A leucine in a short loop of the target, a VOC family protein from Paracoccus, lay at the heart of this binding site, with strands on either side and a charged helical face nearby. The binder was a nanobody, numbered here sequentially along its chain, as is the target. All structures and outcomes were computed, and none was checked by experiment.

Target: MKVEKPDPSSELIDHIHLRTANFDLSCPFYIAIFDAMGRGSALHKGRDWLEIGAFYLEQAEPTLRPSSIHLCFRARSRDEVEAFHREGLKAGGRDNGLPGLRDYHPGYYAAFLLDPDGNNIEAKFDERTDQDDL

Starting nanobody: EVQLVESGGGLVKPGGSLRLSCAASGFTFSSFPMAWFRQAPGKEREFVSTITSDGRQLYADSVKGRFTISRDNAKNSLYLQMNSLRAEDTAVYYCAANDPSFAGDGLAYWGQGTLVTVSS

Computed backbone of the complex, before any changes:
């Protein structure tokens, strides 16, 4: 049985590696948001690193600048987007965009936080179906 | 011109209640997520509650069960019902609106704040 190949562009990014200035602050933040989005059981960590799937976080060497990026994680529901925002705020994040629909396309439900390094971290639930594309 | 004007702050005893209002103008109120933030003396501004354009409500743990956020899209108004007030609720309370066309720009609009003092 032949399986249709995935869209090649969907496989382009192999992994993301962030360097944080302060792992003791960033680690609890990332644990909180991944737990909030129901992915905490897939997380692995050590003393100065954390990984989940293709996402990797590590304490920056003192002479290196921390990463600066906007990164969006897929949520599975509006509830996960809202929990991402709530739990990330508790864990040292700062609000950067309230949970809600955005004008980018129909059904774009998202929230944004700044992580402890000031990175713009987003959780997005895409509500579209073929019937809801309009 | 976008304006957010808070009212309803004041002095109240512990265990008391207050209702804050925010009158909004200059944007399509019904499509914006709205929020309350507060700032206690000497502290950073903190999230209190948010309500989506379609009425979903979220609360900080410290106020859950005591505070109720609501909106009236016909009156372009946001509300915060605060019950069982405690001394640690003393703060300036800010109304905020998040423009749904901006990504990662945080809260685009802020009111000037209304002071709530909870004291014996």
């Amino acid at each position: 049985m032949k399986v249709e190949k995935p869209d090649p562009s969907s496989e382009l990014i192999d992994h993301i590696h962030l360097r944080t200035a302060n792992f003791d602050l960033s680690c609890p933040f990332y644990i909180a948001i991944f737990d909030a989005m129901g992915r905490g059981s897939a997380l692995h960590k050590g003393r100065d690193w954390l990984e989940i799937g293709a996402f990797y976080l590590e304490q920056a060497e003192p002479t290196l600048r921390p990463s600066s990026i906007h990164l969006c994680f897929r949520a599975r529901s509006r509830d996960e987007v809202e929990a991402f925002h709530r739990e990330g705020l508790k864990a040292g994040g700062r609000d950067n965009g309230l949970p809600g629909l955005r004008d980018y396309h129909p059904g774009y439900y998202a929230a944004f936080l700044l992580d402890p390094d000031g990175n713009n971290i987003e959780a997005k639930f895409d509500e579209r179906t073929d019937q809801d594309d309009l | 011109e976008v304006q957010l004007v808070e009212s309803g702050g004041g002095l109240v005893k512990p265990g008391g209640s207050l209702r804050l209002s925010c009158a909004a103008s200059g944007f399509t109120f019904s499509s914006f997520p709205m929020a309350w933030f507060r700032q206690a003396p000497g502290k950073e501004r903190e999230f209190v509650s948010t309500i989506t354009s379609d009425g979903r409500q979220l609360y900080a743990d410290s106020v859950k069960g005591r505070f109720t956020i609501s909106r009236d899209n016909a009156k372009n108004s946001l509300y915060l019902q605060m019950n069982s007030l405690r001394a640690e609720d003393t703060a300036v309370y800010y109304c905020a609106a998040n423009d749904p066309s901006f990504a990662g720009d945080g809260l685009a609009y802020w009111g000037q704040g209304t002071l709530v003092t909870v004291s014996s």

In the starting design, binder P33, A35 and N98 surrounded that leucine, target L98. Binder D54, R56 and D61 formed salt bridges to the helical face, while the CDR3 backbone hydrogen-bonded to target N96, D103 and Y104. Each mutant was built on, and compared with, the best design so far, called the baseline.

## T52Y, R56K and D105G

Together, T52Y, R56K and D105G were predicted to be a setback. The nanobody shifted, and its Y52 lay against target E82, H85, R86 and P99, where threonine had made little contact. Binder K56 gave up arginine's salt bridges to target D79 and E82 and approached the positive target R86, while position 105 stayed marginal. Poorer charge pairing may have outweighed the added packing.

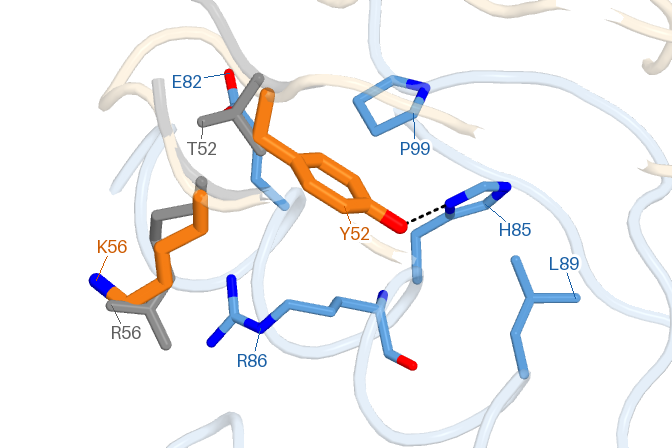
T52Y and R56K near target E82, H85 and R86 (blue), with old side chains (gray) overlaid on the new pose and new ones in orange. These views use one predicted model apiece and draw its polar contacts as dashes; only those that persist from model to model count as bonds in the text.

## G106H

Against the target, the G106H mutant was predicted to perform far worse than the baseline. Binder G106 had hydrogen-bonded through its backbone to target N96, and the mutant could not be placed reliably. So close an approach may leave no room for histidine.

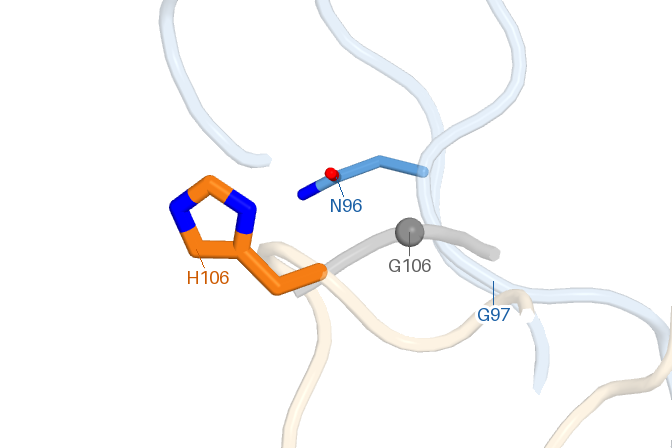
G106H beside target N96 and G97.

## N98D and P100Y

Relative to the baseline, N98D with P100Y was expected to bind far worse. Binder N98 had hydrogen-bonded to the backbone of target L98, and binder P100 to that of target D103. No dependable complex emerged. Aspartate lacks asparagine's donor group and tyrosine lacks proline's rigidity, so either could have been responsible.

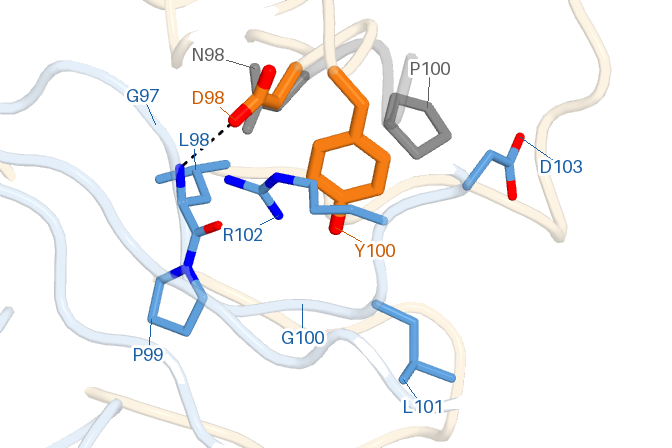
N98D and P100Y along target G97 to D103.

## T50I and L107Y

The affinity prediction for T50I with L107Y was a steep decline from the baseline. Binder T50 had only grazed target L98 and P99, and binder L107 had no lasting contact. The mutant's position was uncertain, and those sparse contacts did not explain the loss.

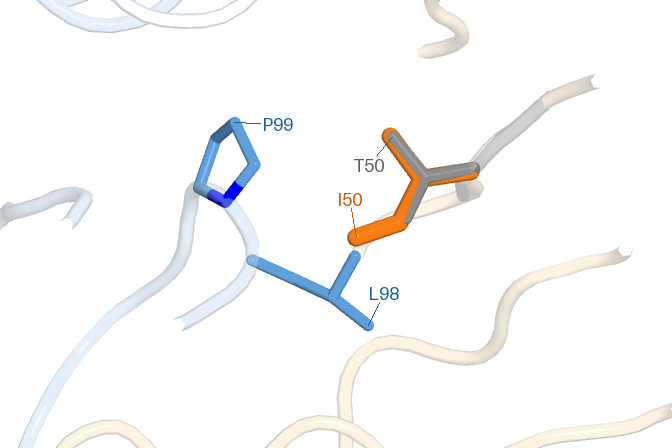
T50I overlaid on the earlier pose, near target L98 and P99.

## F102Y and G104A

The modelled interaction between the target and the F102Y, G104A mutant suffered greatly. The backbones of binder F102 and G104 had bonded to target Y104 and N96, respectively. No convincing arrangement remained. Alanine might have restricted a loop shape open to glycine, though neither replacement was tested alone.

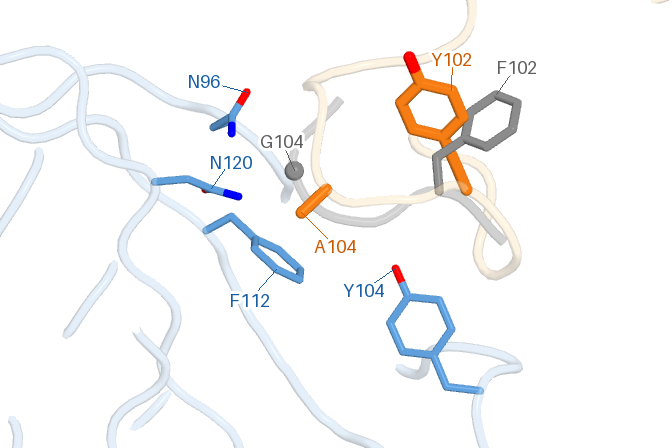
F102Y and G104A among target N96, Y104, F112 and N120.

## A35S

Applied to the baseline, A35S strongly disfavored predicted binding. The methyl group of binder A35 had rested on target L98, and the mutant found no reliable fit. Serine adds only a hydroxyl, but burying a polar group against leucine was plausibly costly.

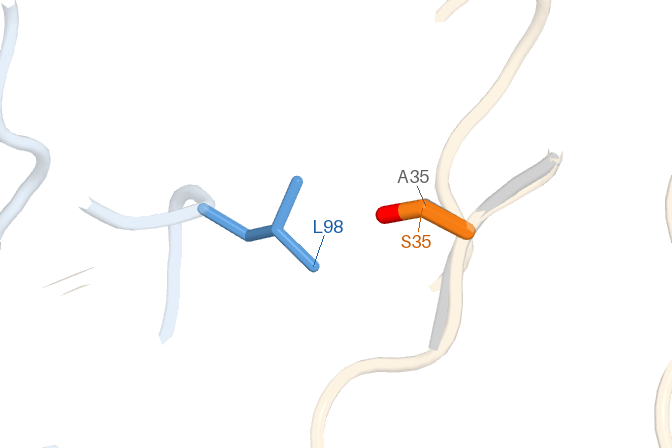
A35S overlaid on the earlier pose, beside target L98.

## R56K and A103P

R56K with A103P was predicted to be a major setback. Binder R56 had paired with target D79 and E82, while binder A103 had touched target F112 and bonded to target Y104. Lysine keeps the charge but may span two carboxylates less easily than arginine. Without a trustworthy structure, the cause stayed open.

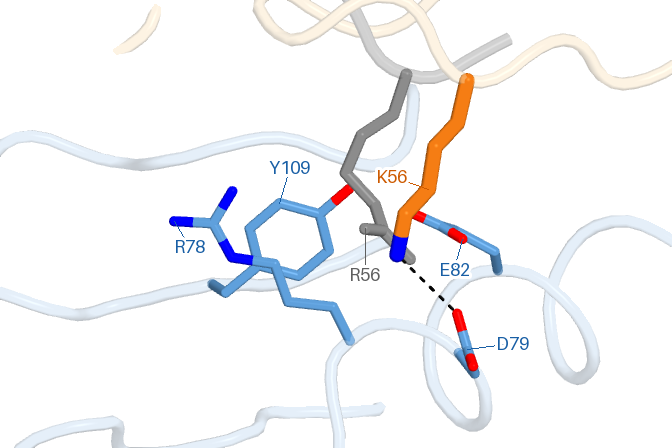
R56K near target R78, D79 and E82.

## A108Y

Against the target, the A108Y mutant was predicted to perform far better than the baseline. Alanine had made no lasting contact. Binder Y108 packed against target G97 and L98 and hydrogen-bonded to their backbones and to target D95, while binder F37 also reached the leucine. Tyrosine apparently suited this spot by offering a ring to the nonpolar surface and a hydroxyl to the polar groups. This mutant became the baseline.

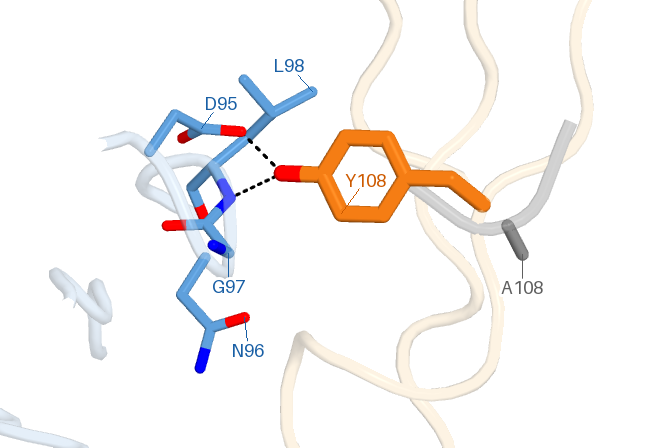
A108Y beside target D95, N96, G97 and L98.

## Y59W and A103Y

Relative to the baseline, Y59W with A103Y was predicted to bind better. Binder W59, like tyrosine before it, only brushed target R86. Binder Y103 packed against and hydrogen-bonded to target H70, replacing alanine's backbone bond to target Y104, and binder G104 gained backbone bonds to target Y104 and N120. The new contacts clustered in CDR3, but neither replacement was isolated. Both were carried forward.

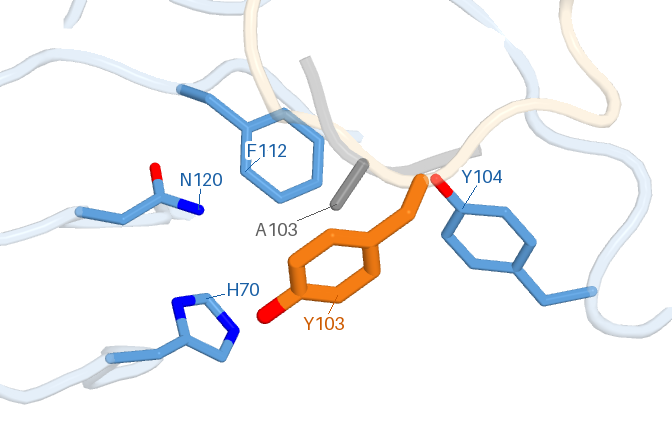
A103Y among target H70, Y104, F112 and N120.

## T50L

The affinity prediction for T50L was a sharp drop from the baseline. Binder L50 pressed on target L98 and P99, which threonine had merely skimmed, but binder F47 lost contact with target H85 and L98. The extra bulk may have displaced a useful neighbor.

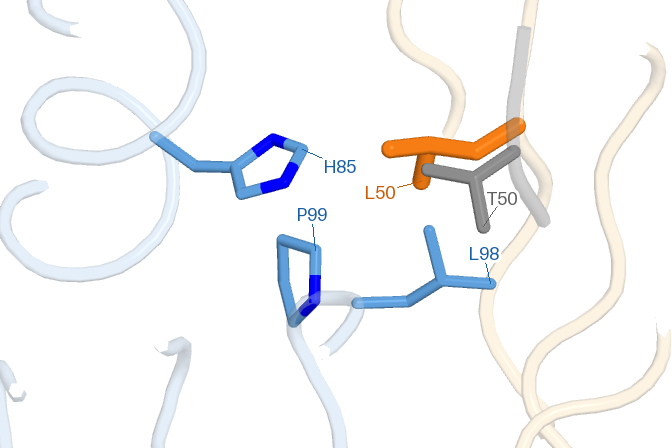
T50L near target H85, L98 and P99.

## T52K, F102K and Y103P

The computed interaction between the target and the T52K, F102K, Y103P mutant suffered badly. The ring that had engaged target H70 was gone, and lysines replaced residues near target P99 and Y104. The added positive charge may have been unwelcome among the target's arginines, but the complex was too uncertain to tell.

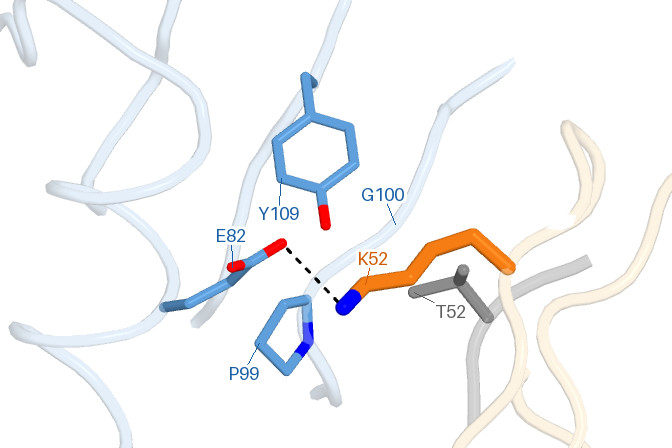
T52K near target E82, P99, G100 and Y109.

## R56I, S101L and Y108D

Applied to the baseline, R56I, S101L and Y108D were expected to disfavor binding heavily, and gave no credible complex. Isoleucine could not reproduce arginine's salt bridges, and leucine altered a contact with target D103. Aspartate removed the ring from target L98 and would have brought a like charge toward target D95. Any of these could have contributed.

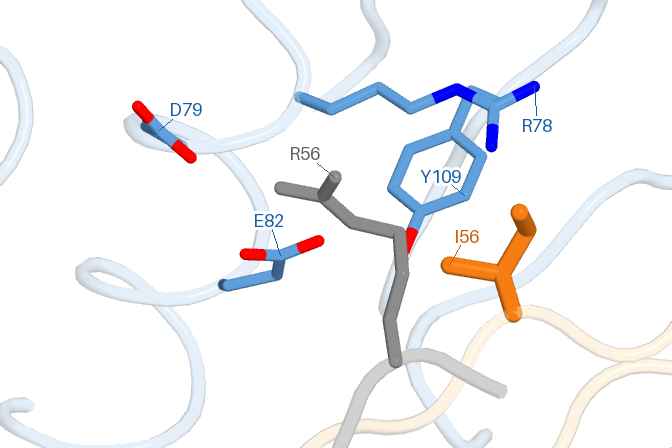
R56I near target R78, D79 and E82.

## F102E, Y103P and D105G

Together, F102E, Y103P and D105G were predicted to be an improvement. Binder E102 kept the backbone bond to target Y104, and binder T52 settled against target Y109. However, position 103 let go of target H70, and binder positions 104 and 105 lost backbone bonds, so the contacts did not readily explain the gain. All three replacements were kept. Binder P103 and G105 had each appeared in poorer mutants, a reminder that a combined result cannot judge its parts.

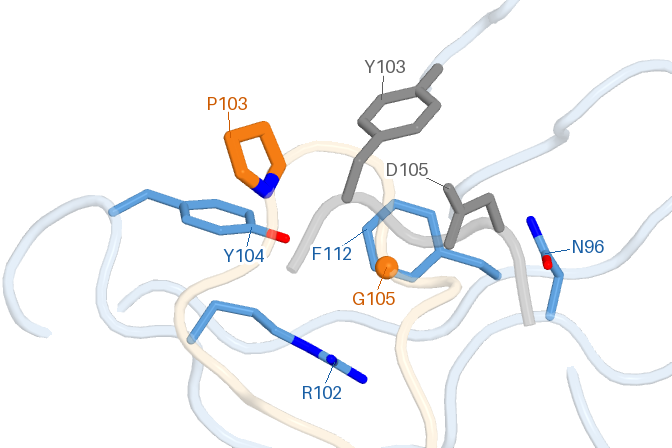
Y103P and D105G near target N96, R102, Y104 and F112, with the old binder overlaid on the new pose.

## R56W and P103K

Against the target, the R56W, P103K mutant was modelled as performing far worse than the baseline. Binder W56 lay on target E82 and P99, and binder K103 on target Y104. Arginine's salt bridges vanished, and binder F37, F47 and T52 each lost packing. The new contacts apparently could not make up the difference.

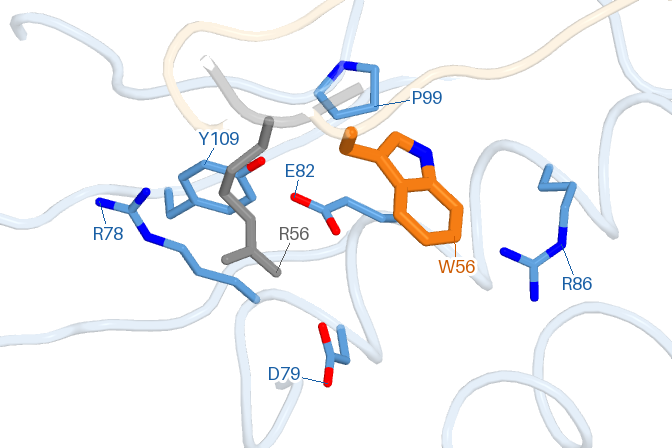
R56W among target R78, D79, E82 and P99.

## R56T, N98L and G105D

Relative to the baseline, the R56T, N98L, G105D mutant was expected to bind far worse. Its placement was unresolved, but threonine could not supply the salt bridges, nor leucine the hydrogen bonds from binder N98 to target L98 and R102. Those losses offered a plausible cause, although restoring aspartate at the lightly engaged binder position 105 could also have mattered.

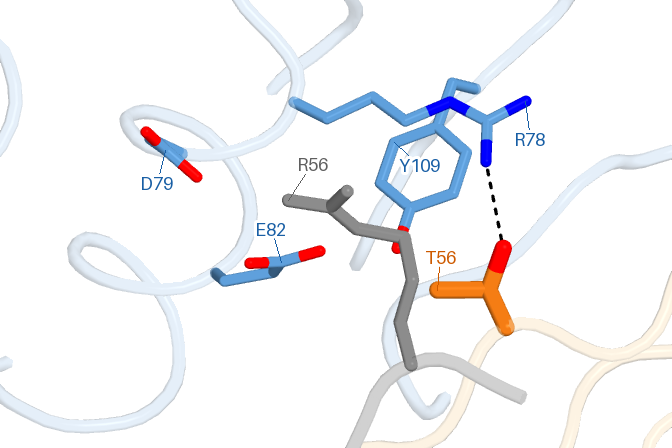
R56T near target R78, D79 and E82.

## A35I

The affinity prediction for A35I was a large decline from the baseline. Binder I35 still touched target L98, but binder F37 lost target D95 and L98, and binder F47 lost target H85. Taken with A35S, this suggested that the position needed a side chain both small and nonpolar.

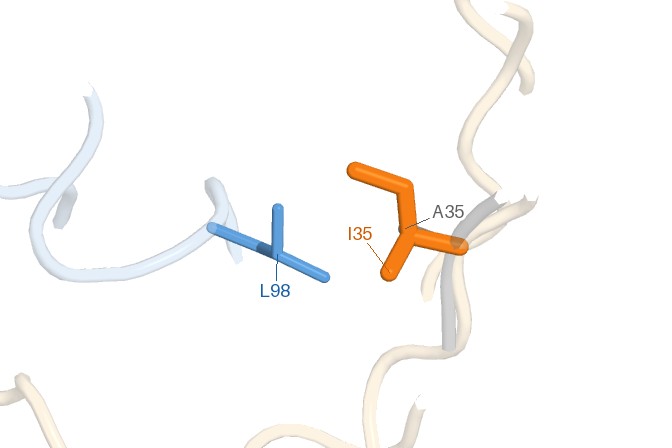
A35I beside target L98.

## N98L, G104Q and G105S

The predicted interaction between the target and the N98L, G104Q, G105S mutant suffered severely, with no well-defined complex. Binder N98 lost its hydrogen-bonding amide, and side chains were added at binder G104, whose backbone had bonded to target N120, and at the neighboring glycine. Lost bonds, a strained loop or both may have been responsible.

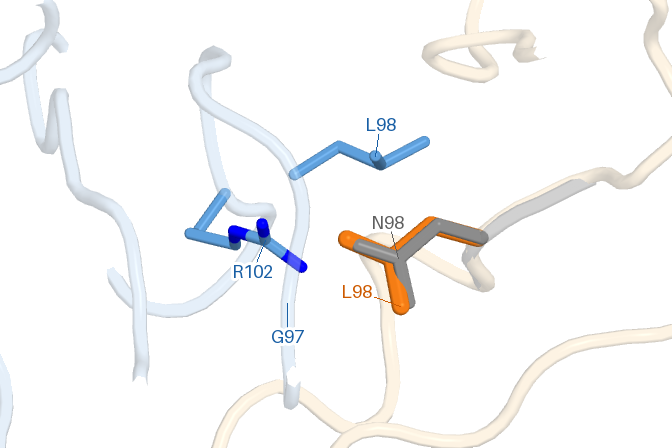
N98L overlaid on the earlier pose, near target G97, L98 and R102.

## The best design and what the target favored

The best design carried Y59W, F102E, A103P, D105G and A108Y, and was predicted to bind far better than the start, with a confidently modelled interface.

Final nanobody: EVQLVESGGGLVKPGGSLRLSCAASGFTFSSFPMAWFRQAPGKEREFVSTITSDGRQLWADSVKGRFTISRDNAKNSLYLQMNSLRAEDTAVYYCAANDPSEPGGGLYYWGQGTLVTVSS

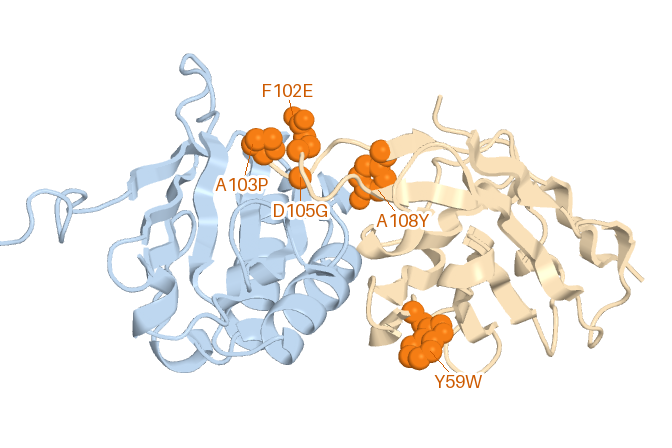
The final complex, with the target pale blue, the binder pale orange and side chains that differ from the start as orange spheres.

The predictions favored a close fit around target L98, built from binder P33, a small nonpolar A35, an aromatic F37 and a hydrogen-bonding N98. Tyrosine at binder position 108, combining packing with hydrogen bonds, was the only replacement shown to help by itself. On the target's helical face, the better designs kept binder F47 for packing, along with complementary charges: binder D54 for target R78, binder R56 for target D79 and E82, and binder D61 for target K90.

Much of CDR3 gripped through its backbone, with glycine favored at binder position 106 and, less certainly, at 104. Binder positions 102, 103 and 105 accepted change in some combinations. The predictions argued against polarity or bulk at binder position 35, larger hydrophobic residues at 50 and histidine at 106. Replacing binder R56 or N98 also looked unfavorable, although neither was ever changed alone.